# Mutations in a minibinder against ribosomal protein uL24

The site on large ribosomal subunit protein uL24 from *Opitutus terrae* posed a problem of mixed chemistry. Nonpolar side chains lay among histidines, small polar residues, basic residues and exposed backbone, so a binder had to cover greasy surface while accommodating groups that normally bond to water.

Target sequence: MAQKFHVKRGDQVVVIAGSQKGKSGKVLEVLAAKQRARIEGVAMIKRHLKKSQEHPQGTIAEREGSVHISNLMLQSTFDASKRKKEAAPAKA

Starting 67-residue minibinder: SEEQYVEAVKEMTEKDLLDLIEIGKELVEDARKKGASKDTMEYLLNYLNMVQTMYRVFLKEKAKQQQ

Co-folded model of the target and the binder:
């Protein structure tokens, strides 16, 4: 499945819509079949890890949930466009 | 295919999709006015095409609910 997406692992992206709007981070993983990506520090979810030798009583860990790629844009492209112009500090 | 968007559009409102389309169109127009590179234009047009496709899927799913 050689579909090209507008974001890839390692890209710095910004979330442009949805509940995580305004957050940014590096793409950790692209879930191509689902058209989703996990972004560092974005959409954090808590998971109960099964009991293991490292965690005999189980534990709660945080990791990034997935965000659909339609909500993502390259930070550099987004910053270069007019979408960020009004948010930039004006010369005052 | 459009089937891959069905789950995503269920989590979105019509306003969400129209907002994404508006953002995409604005980015394309801004980049065009600034004389952005061909690669940048292709990137933005591909993005816009994707969100427009998602909106078509949203409408199809909505119509199924209204049979």
């Amino acid at each position: 499945m050689a579909q090209k997406f507008h974001v890839k692992r390692g890209d710095q992206v910004v979330v442009i819509a949805g509940s995580q709007k305004g957050k940014s981070g590096k793409v950790l993983e692209v879930l191509a079949a689902k058209q989703r990506a996990r972004i560092e520090g974005v959409a954090m979810i808590k998971r109960h890890l099964k009991k293991s030798q490292e965690h005999p009583q189980g534990t709660i860990a945080e990791r990034e949930g997935s965000v659909h790629i339609s909500n993502l844009m390259l930070q550099s492209t987004f910053d270069a466009s007019k979408r960020k112009k009004e948010a930039a500090p004006a010369k005052a | 295919s459009e089937e891959q968007y069905v789950e995503a559009v269920k989590e979105m409102t019509e306003k969400d999709l129209l907002d994404l389309i508006e953002i995409g169109k604005e980015l394309v127009e801004d980049a065009r006015k600034k004389g952005a590179s061909k690669d940048t234009m292709e990137y933005l047009l591909n993005y816009l095409n994707m969100v427009q496709t998602m909106y078509r899927v949203f409408l199809k799913e909505k119509a199924k609910q209204q049979q």

All structures and outcomes here reflect how a prediction model saw the interface, and none was measured in a laboratory. Each round tested a mutation against the baseline, the best design up to that point.

## Round 1: A8Y

A8Y, in helix 1, was level with the baseline by the score. Tyrosine rested against target His68, as alanine had, and the larger ring found no additional packing partner. Elsewhere, binder Gln4 gained a hydrogen bond to target Gln3, while binder Leu27 lost contact with target Ser81. The mutation was not kept.

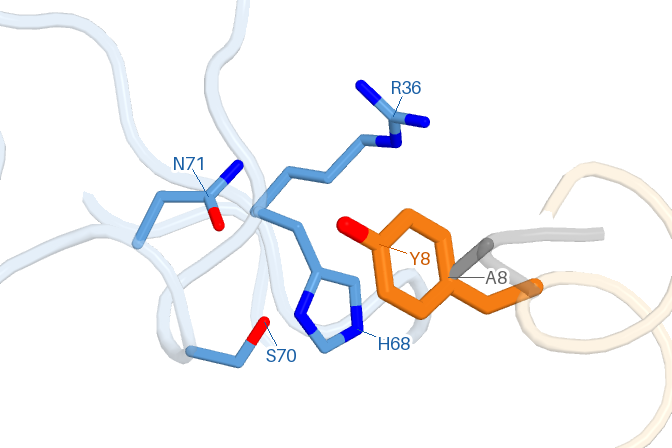
A8Y, with the old side chain in gray, the new one in orange, and target Arg36, His68, Ser70 and Asn71 in blue. These views use one predicted model apiece and draw its polar contacts as dashes; some don't hold up in repeat predictions, and the text doesn't count them.

## Round 2: L20H

L20H, in helix 2, was far inferior by the score and was discarded. Leucine had nestled against target Ile16, Ala17 and Ser70, but the histidine variant could not be placed reliably. A rigid polar ring may have fitted this spot poorly.

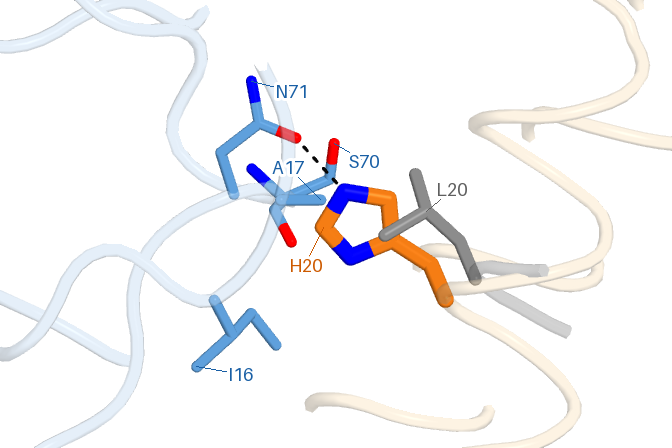
L20H beside target Ile16, Ala17, Ser70 and Asn71.

## Round 3: L20K

By the score, L20K was superior, and it became the baseline. Lysine gave up leucine's packing with target Ile16 and Ala17, stayed against Ser70, and formed hydrogen bonds to Ser70 and Asn71. Its flexible chain probably delivered a donor to these polar groups, which leucine could not do and the shorter, stiffer histidine might not manage.

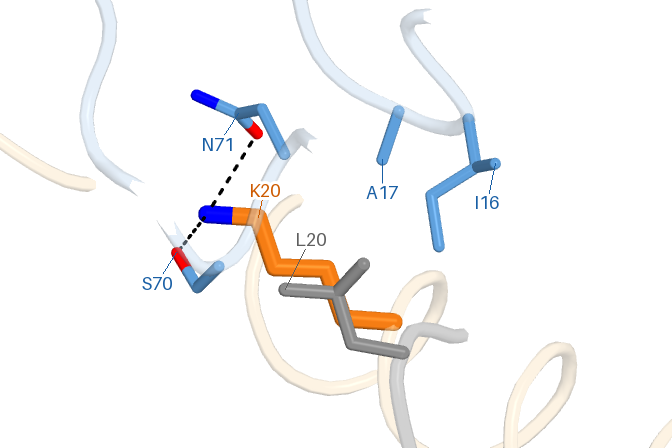
L20K beside target Ile16, Ala17, Ser70 and Asn71.

## Round 4: M54N

The helix 3 mutation M54N proved inferior to the baseline. Methionine had lain across target His68 and Ser70, whereas asparagine only grazed those residues and Gln35. The shorter, polar side chain apparently left this surface poorly covered, and methionine was retained.

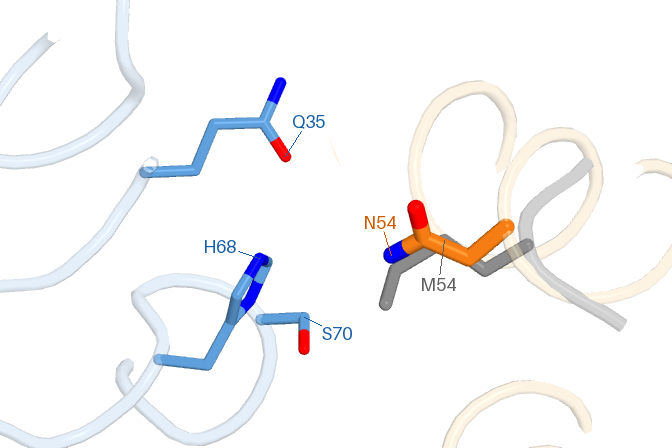
M54N with target Gln35, His68 and Ser70.

## Round 5: V51H

V51H, also in helix 3, gave a design far inferior by the score. Valine had made only marginal contact with target Ser70, yet histidine left the model without a dependable placement of the binder. There may have been too little room for a bulky polar ring, so valine stayed.

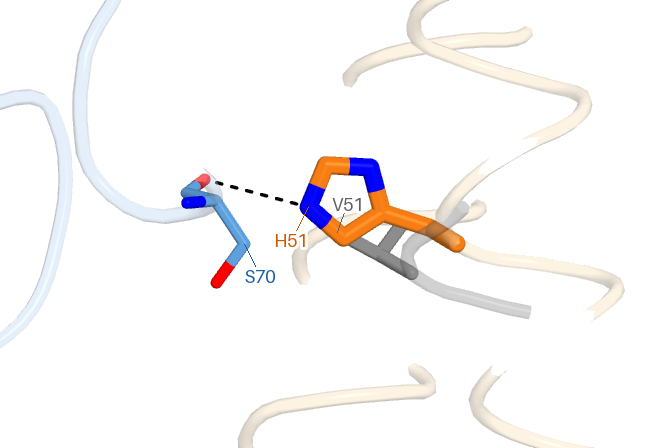
V51H near target Ser70.

## Round 6: K33E

K33E, in helix 2, was superior by the score and was carried forward with L20K. Neither side chain touched the target consistently, and the only gain was a distant backbone hydrogen bond from binder Gln4 to target Gln35. The charge reversal may have suited the basic target, including Lys82 and Arg83, but local contacts did not explain the result.

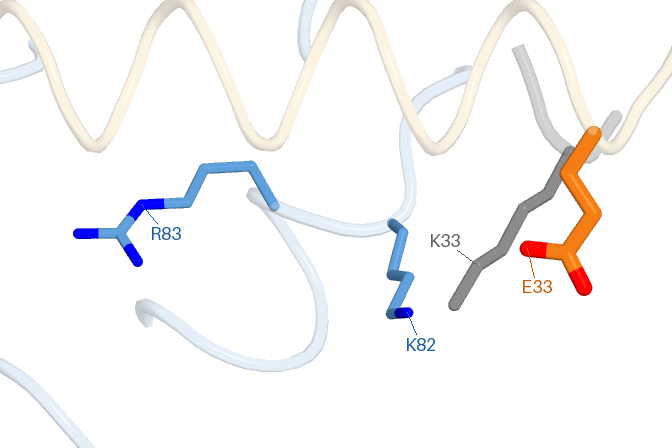
K33E with target Lys82 and Arg83.

## Round 7: N46L

The score did not clearly separate N46L, in helix 3, from the baseline. Asparagine had no lasting target partner, while leucine leaned on target Lys4 and His6. This added packing brought no evident benefit and was not adopted.

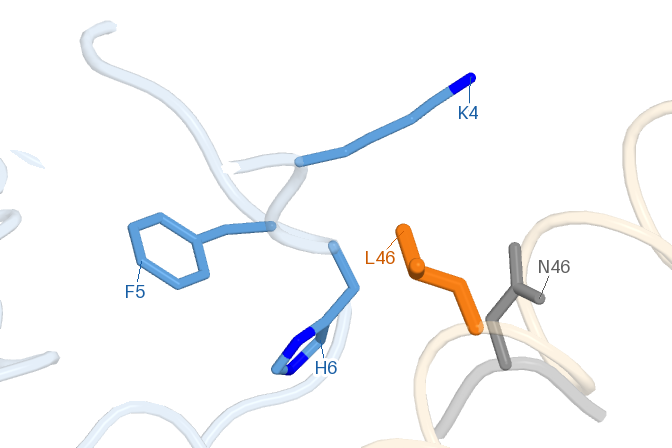
N46L with target Lys4, Phe5 and His6.

## Round 8: M12E

M12E, in the loop after helix 1, was inferior by the score and was dropped. Methionine had packed against target His68, whereas glutamate merely brushed target Ser70 and Asn71. Binder Leu27 also lost contact with target Phe78, and binder Gln4 exchanged one hydrogen bond to target Gln35 for another. Removing nonpolar cover from the histidine ring was a plausible cause.

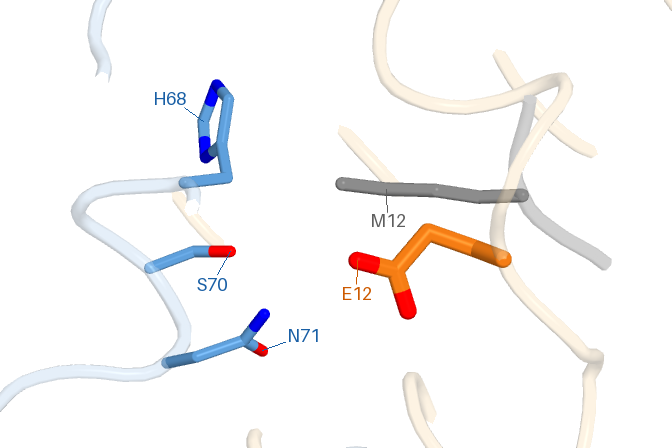
M12E near target His68, Ser70 and Asn71.

## Round 9: D30W

With D30W in helix 2, the design was inferior to the baseline. Aspartate had scarcely reached target Ser81, while tryptophan pressed on both Ala80 and Ser81. Binder Gln4 gained a hydrogen bond to target Gln35, but binder Leu27 lost target Phe78, and binder Tyr43 lost its bond to the backbone of target His6. The bulky ring may have unsettled more useful contacts than it made, and it was not kept.

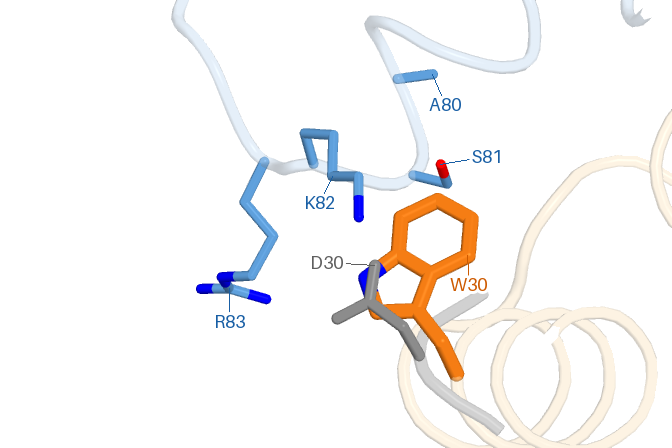
D30W with target Ala80, Ser81, Lys82 and Arg83.

## Round 10: L44Y

By the score, L44Y in helix 3 was far inferior. Leucine had contacted target Met73 and Thr77; tyrosine kept only Thr77, and the binder shifted on the target. Binder Lys20 lost its hydrogen bond to target Ser70, binder Gln4 lost its backbone bond to target Gln35, and binder Leu27 traded target Phe78 for Thr77. The ring was probably too large for this space, and leucine remained.

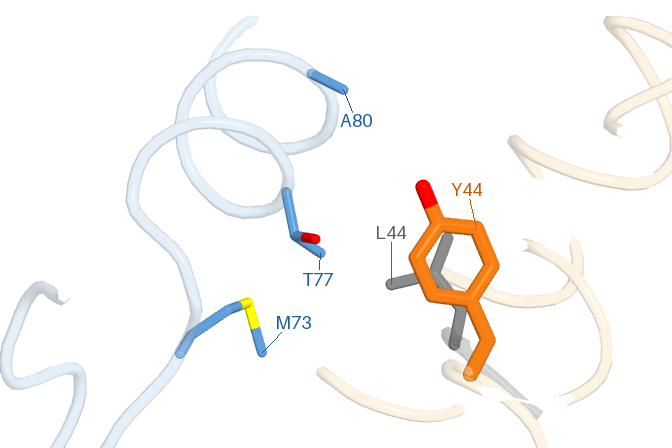
L44Y beside target Met73, Thr77 and Ala80.

## Round 11: Y47V

Y47V, in helix 3, came out inferior by the score and was set aside. Tyrosine had spanned target His6, Ile16, Ser70 and Met73 and hydrogen-bonded to the Ser70 backbone. Valine reached only His6 and Met73, suggesting that the ring's reach, its hydroxyl or both mattered.

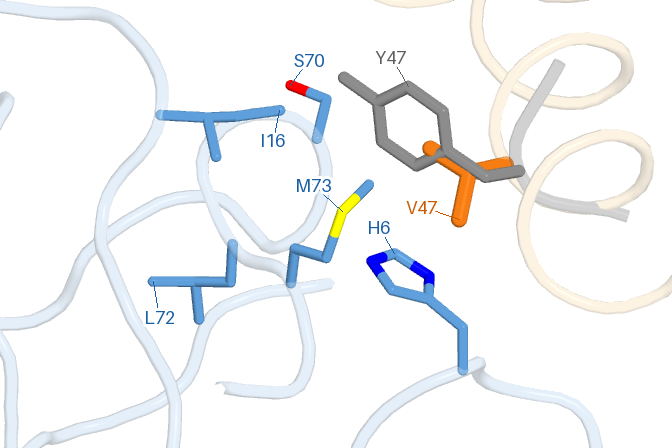
Y47V among target His6, Ile16, Ser70, Leu72 and Met73.

## Round 12: D30N

D30N, in helix 2, was superior by the score, making L20K/D30N/K33E the baseline. Where aspartate had skimmed target Ser81, asparagine settled against target Arg83. Target Lys82 gained packing from binder Leu27 and a hydrogen bond to its backbone from binder Lys34, although binder Gln4 stopped packing against target Gln35. A small neutral amide may have let this target segment lie closer without tryptophan's bulk.

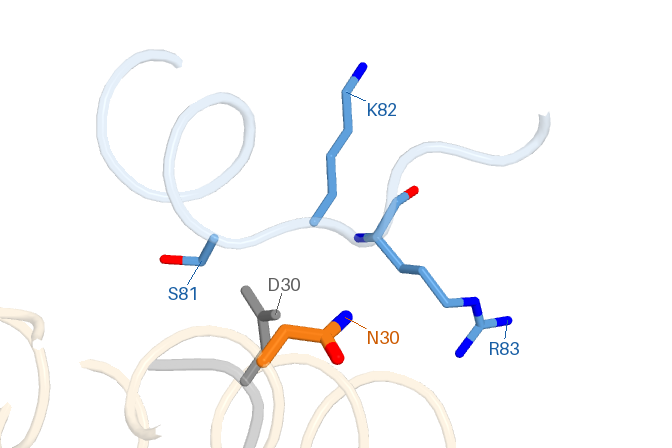
D30N with target Ser81, Lys82 and Arg83.

## Round 13: Y43N

Y43N, in helix 3, left the score essentially unchanged and was not carried forward. Asparagine lost tyrosine's contact with target Met73 and its bond to the Leu74 backbone. It kept the bond to the target His6 backbone and the packing with His6, Leu74 and Thr77, and added a hydrogen bond to Thr77. Binder Ala31 and Thr40 picked up target Ser81 and Thr77, respectively, while binder Leu27 lost target Lys82. Gains and losses seemed to cancel.

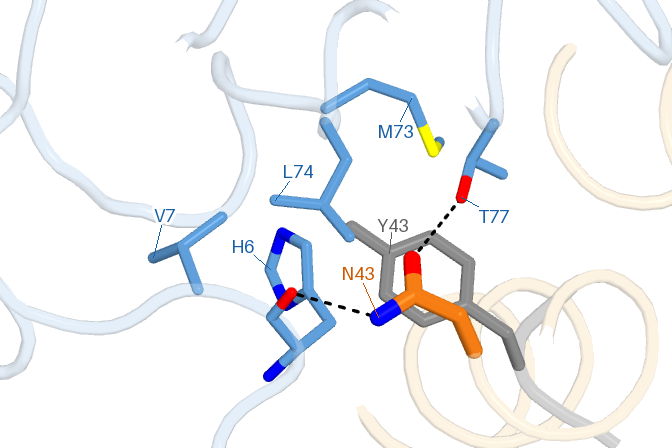
Y43N among target His6, Val7, Met73, Leu74 and Thr77.

## Round 14: A36L

A36L, in the loop between helices 2 and 3, was on a par with the baseline. Alanine had no stable target contact, whereas leucine reached target Ala80 and Ser81. Binder Asn30 meanwhile lost target Arg83, possibly offsetting the gain. Alanine was retained.

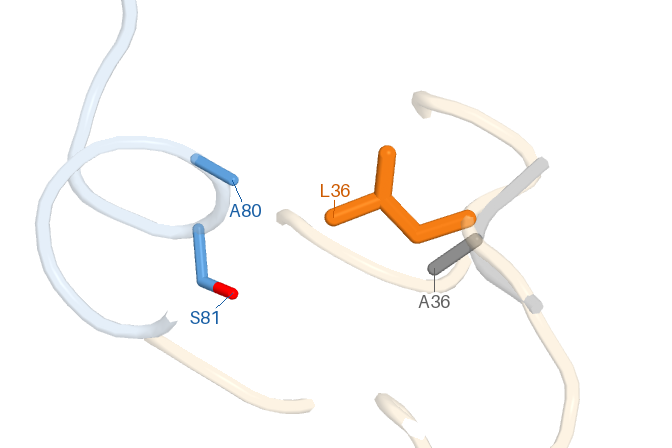
A36L near target Ala80 and Ser81.

## Round 15: N46L

Retested on the baseline that now included D30N, N46L was equivalent by the score. Asparagine had lightly touched target His6, and leucine again packed with target Lys4 and His6. Covering this patch appeared dispensable in both backgrounds, and the baseline stood.

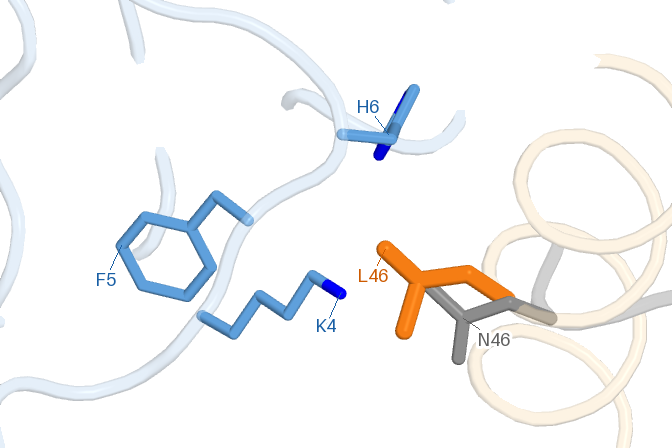
N46L beside target Lys4, Phe5 and His6.

## Round 16: K38E

K38E, in helix 3, made no appreciable difference to the score and was not kept. Neither residue engaged the target steadily. Compared with K33E, this suggested that added negative charge did not help at every position.

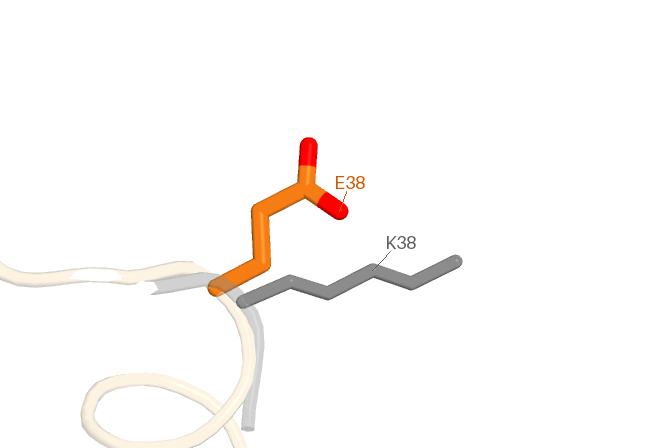
K38E, with no target residue close enough to be drawn.

## Round 17: T40I

By the score, T40I in helix 3 was comparable to the baseline. Isoleucine, like threonine, only grazed target Thr77 and Ser81, so the greasier side chain added no real packing. Threonine stayed.

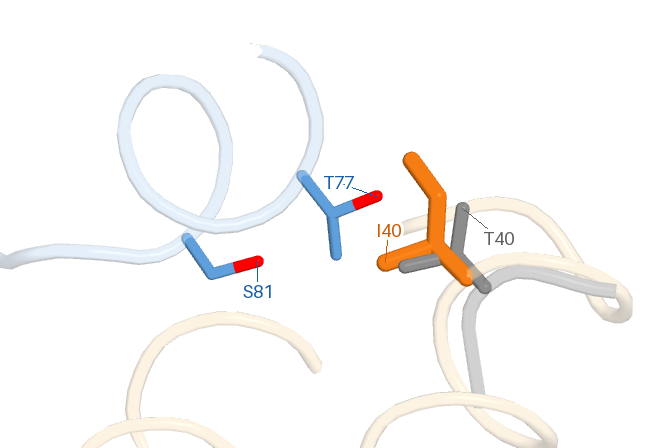
T40I near target Thr77 and Ser81.

## Round 18: T40V

T40V roughly matched the baseline and was not adopted. Valine preserved threonine's branched shape and its faint contact with target Thr77 and Ser81, implying that the hydroxyl contributed little.

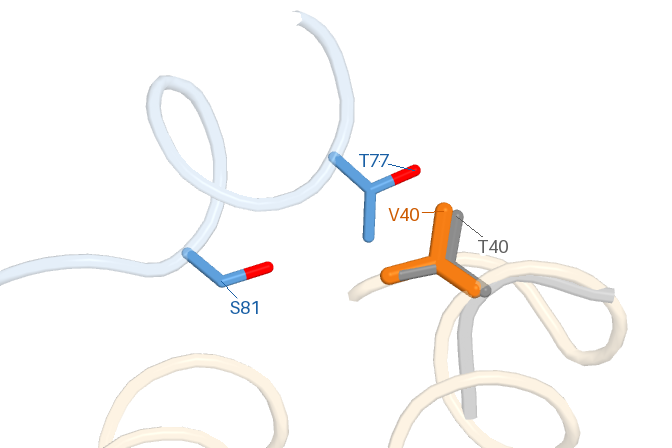
T40V near target Thr77 and Ser81.

## Round 19: L27Y

L27Y, in helix 2, was inferior by the score, and leucine was retained. Both side chains lay against target Met73, Phe78, Ser81 and Lys82, so the contacts did not account for the difference. A less suitable shape or a partly buried hydroxyl was possible.

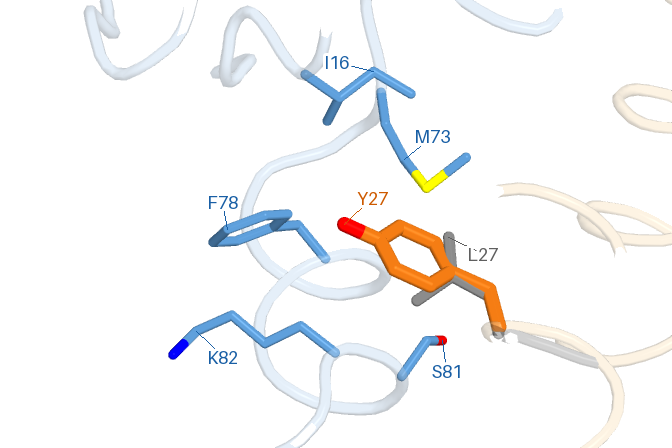
L27Y among target Ile16, Met73, Phe78, Ser81 and Lys82.

## The L20K/D30N/K33E design

The best design overall carried L20K/D30N/K33E. It was far superior to the starting design by the score, and its interface was predicted with confidence.

Final sequence: SEEQYVEAVKEMTEKDLLDKIEIGKELVENAREKGASKDTMEYLLNYLNMVQTMYRVFLKEKAKQQQ

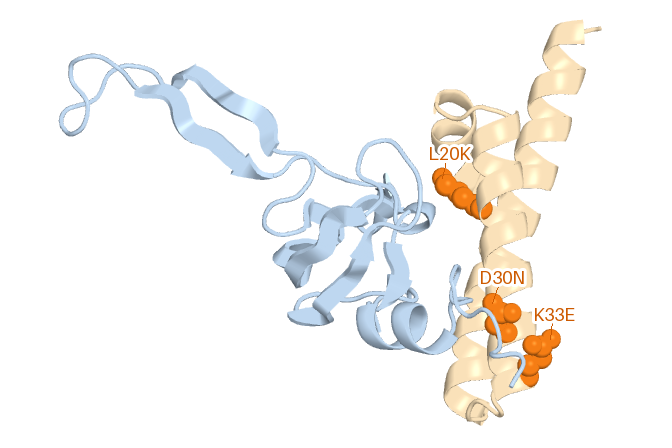
The final complex, with the target in pale blue, the binder in pale orange, and side chains that differ from the start as orange spheres.

## What the predictions favored

The predictions favored a closely fitted, largely nonpolar core. Binder Leu27 and Leu44 covered target Met73, binder Met12 and Met54 covered target His68, and binder Tyr47 combined broad packing with a bond to the target backbone. Binder position 43 accepted tyrosine or asparagine, both bonding to the backbone of target His6. Other modelled contacts went untested: binder Glu11 formed a salt bridge with target Arg36, binder Lys34 bonded to the backbone of target Ala80 and Lys82, and binder Met50 lay against target His6, Ile69 and Ser70.

Around this core, the predicted gains came from polar choices on the binder: a long, flexible donor at position 20 for target Ser70 and Asn71, a small neutral amide at 30 beside target Arg83, and, for less clear reasons, glutamate at 33. Greasier side chains at binder positions 36, 40 and 46 offered no clear advantage. The predictions disfavored histidine at 20 or 51, large aromatics at 27, 30 or 44, a short side chain at 47, and polar replacements for the methionines at 12 and 54.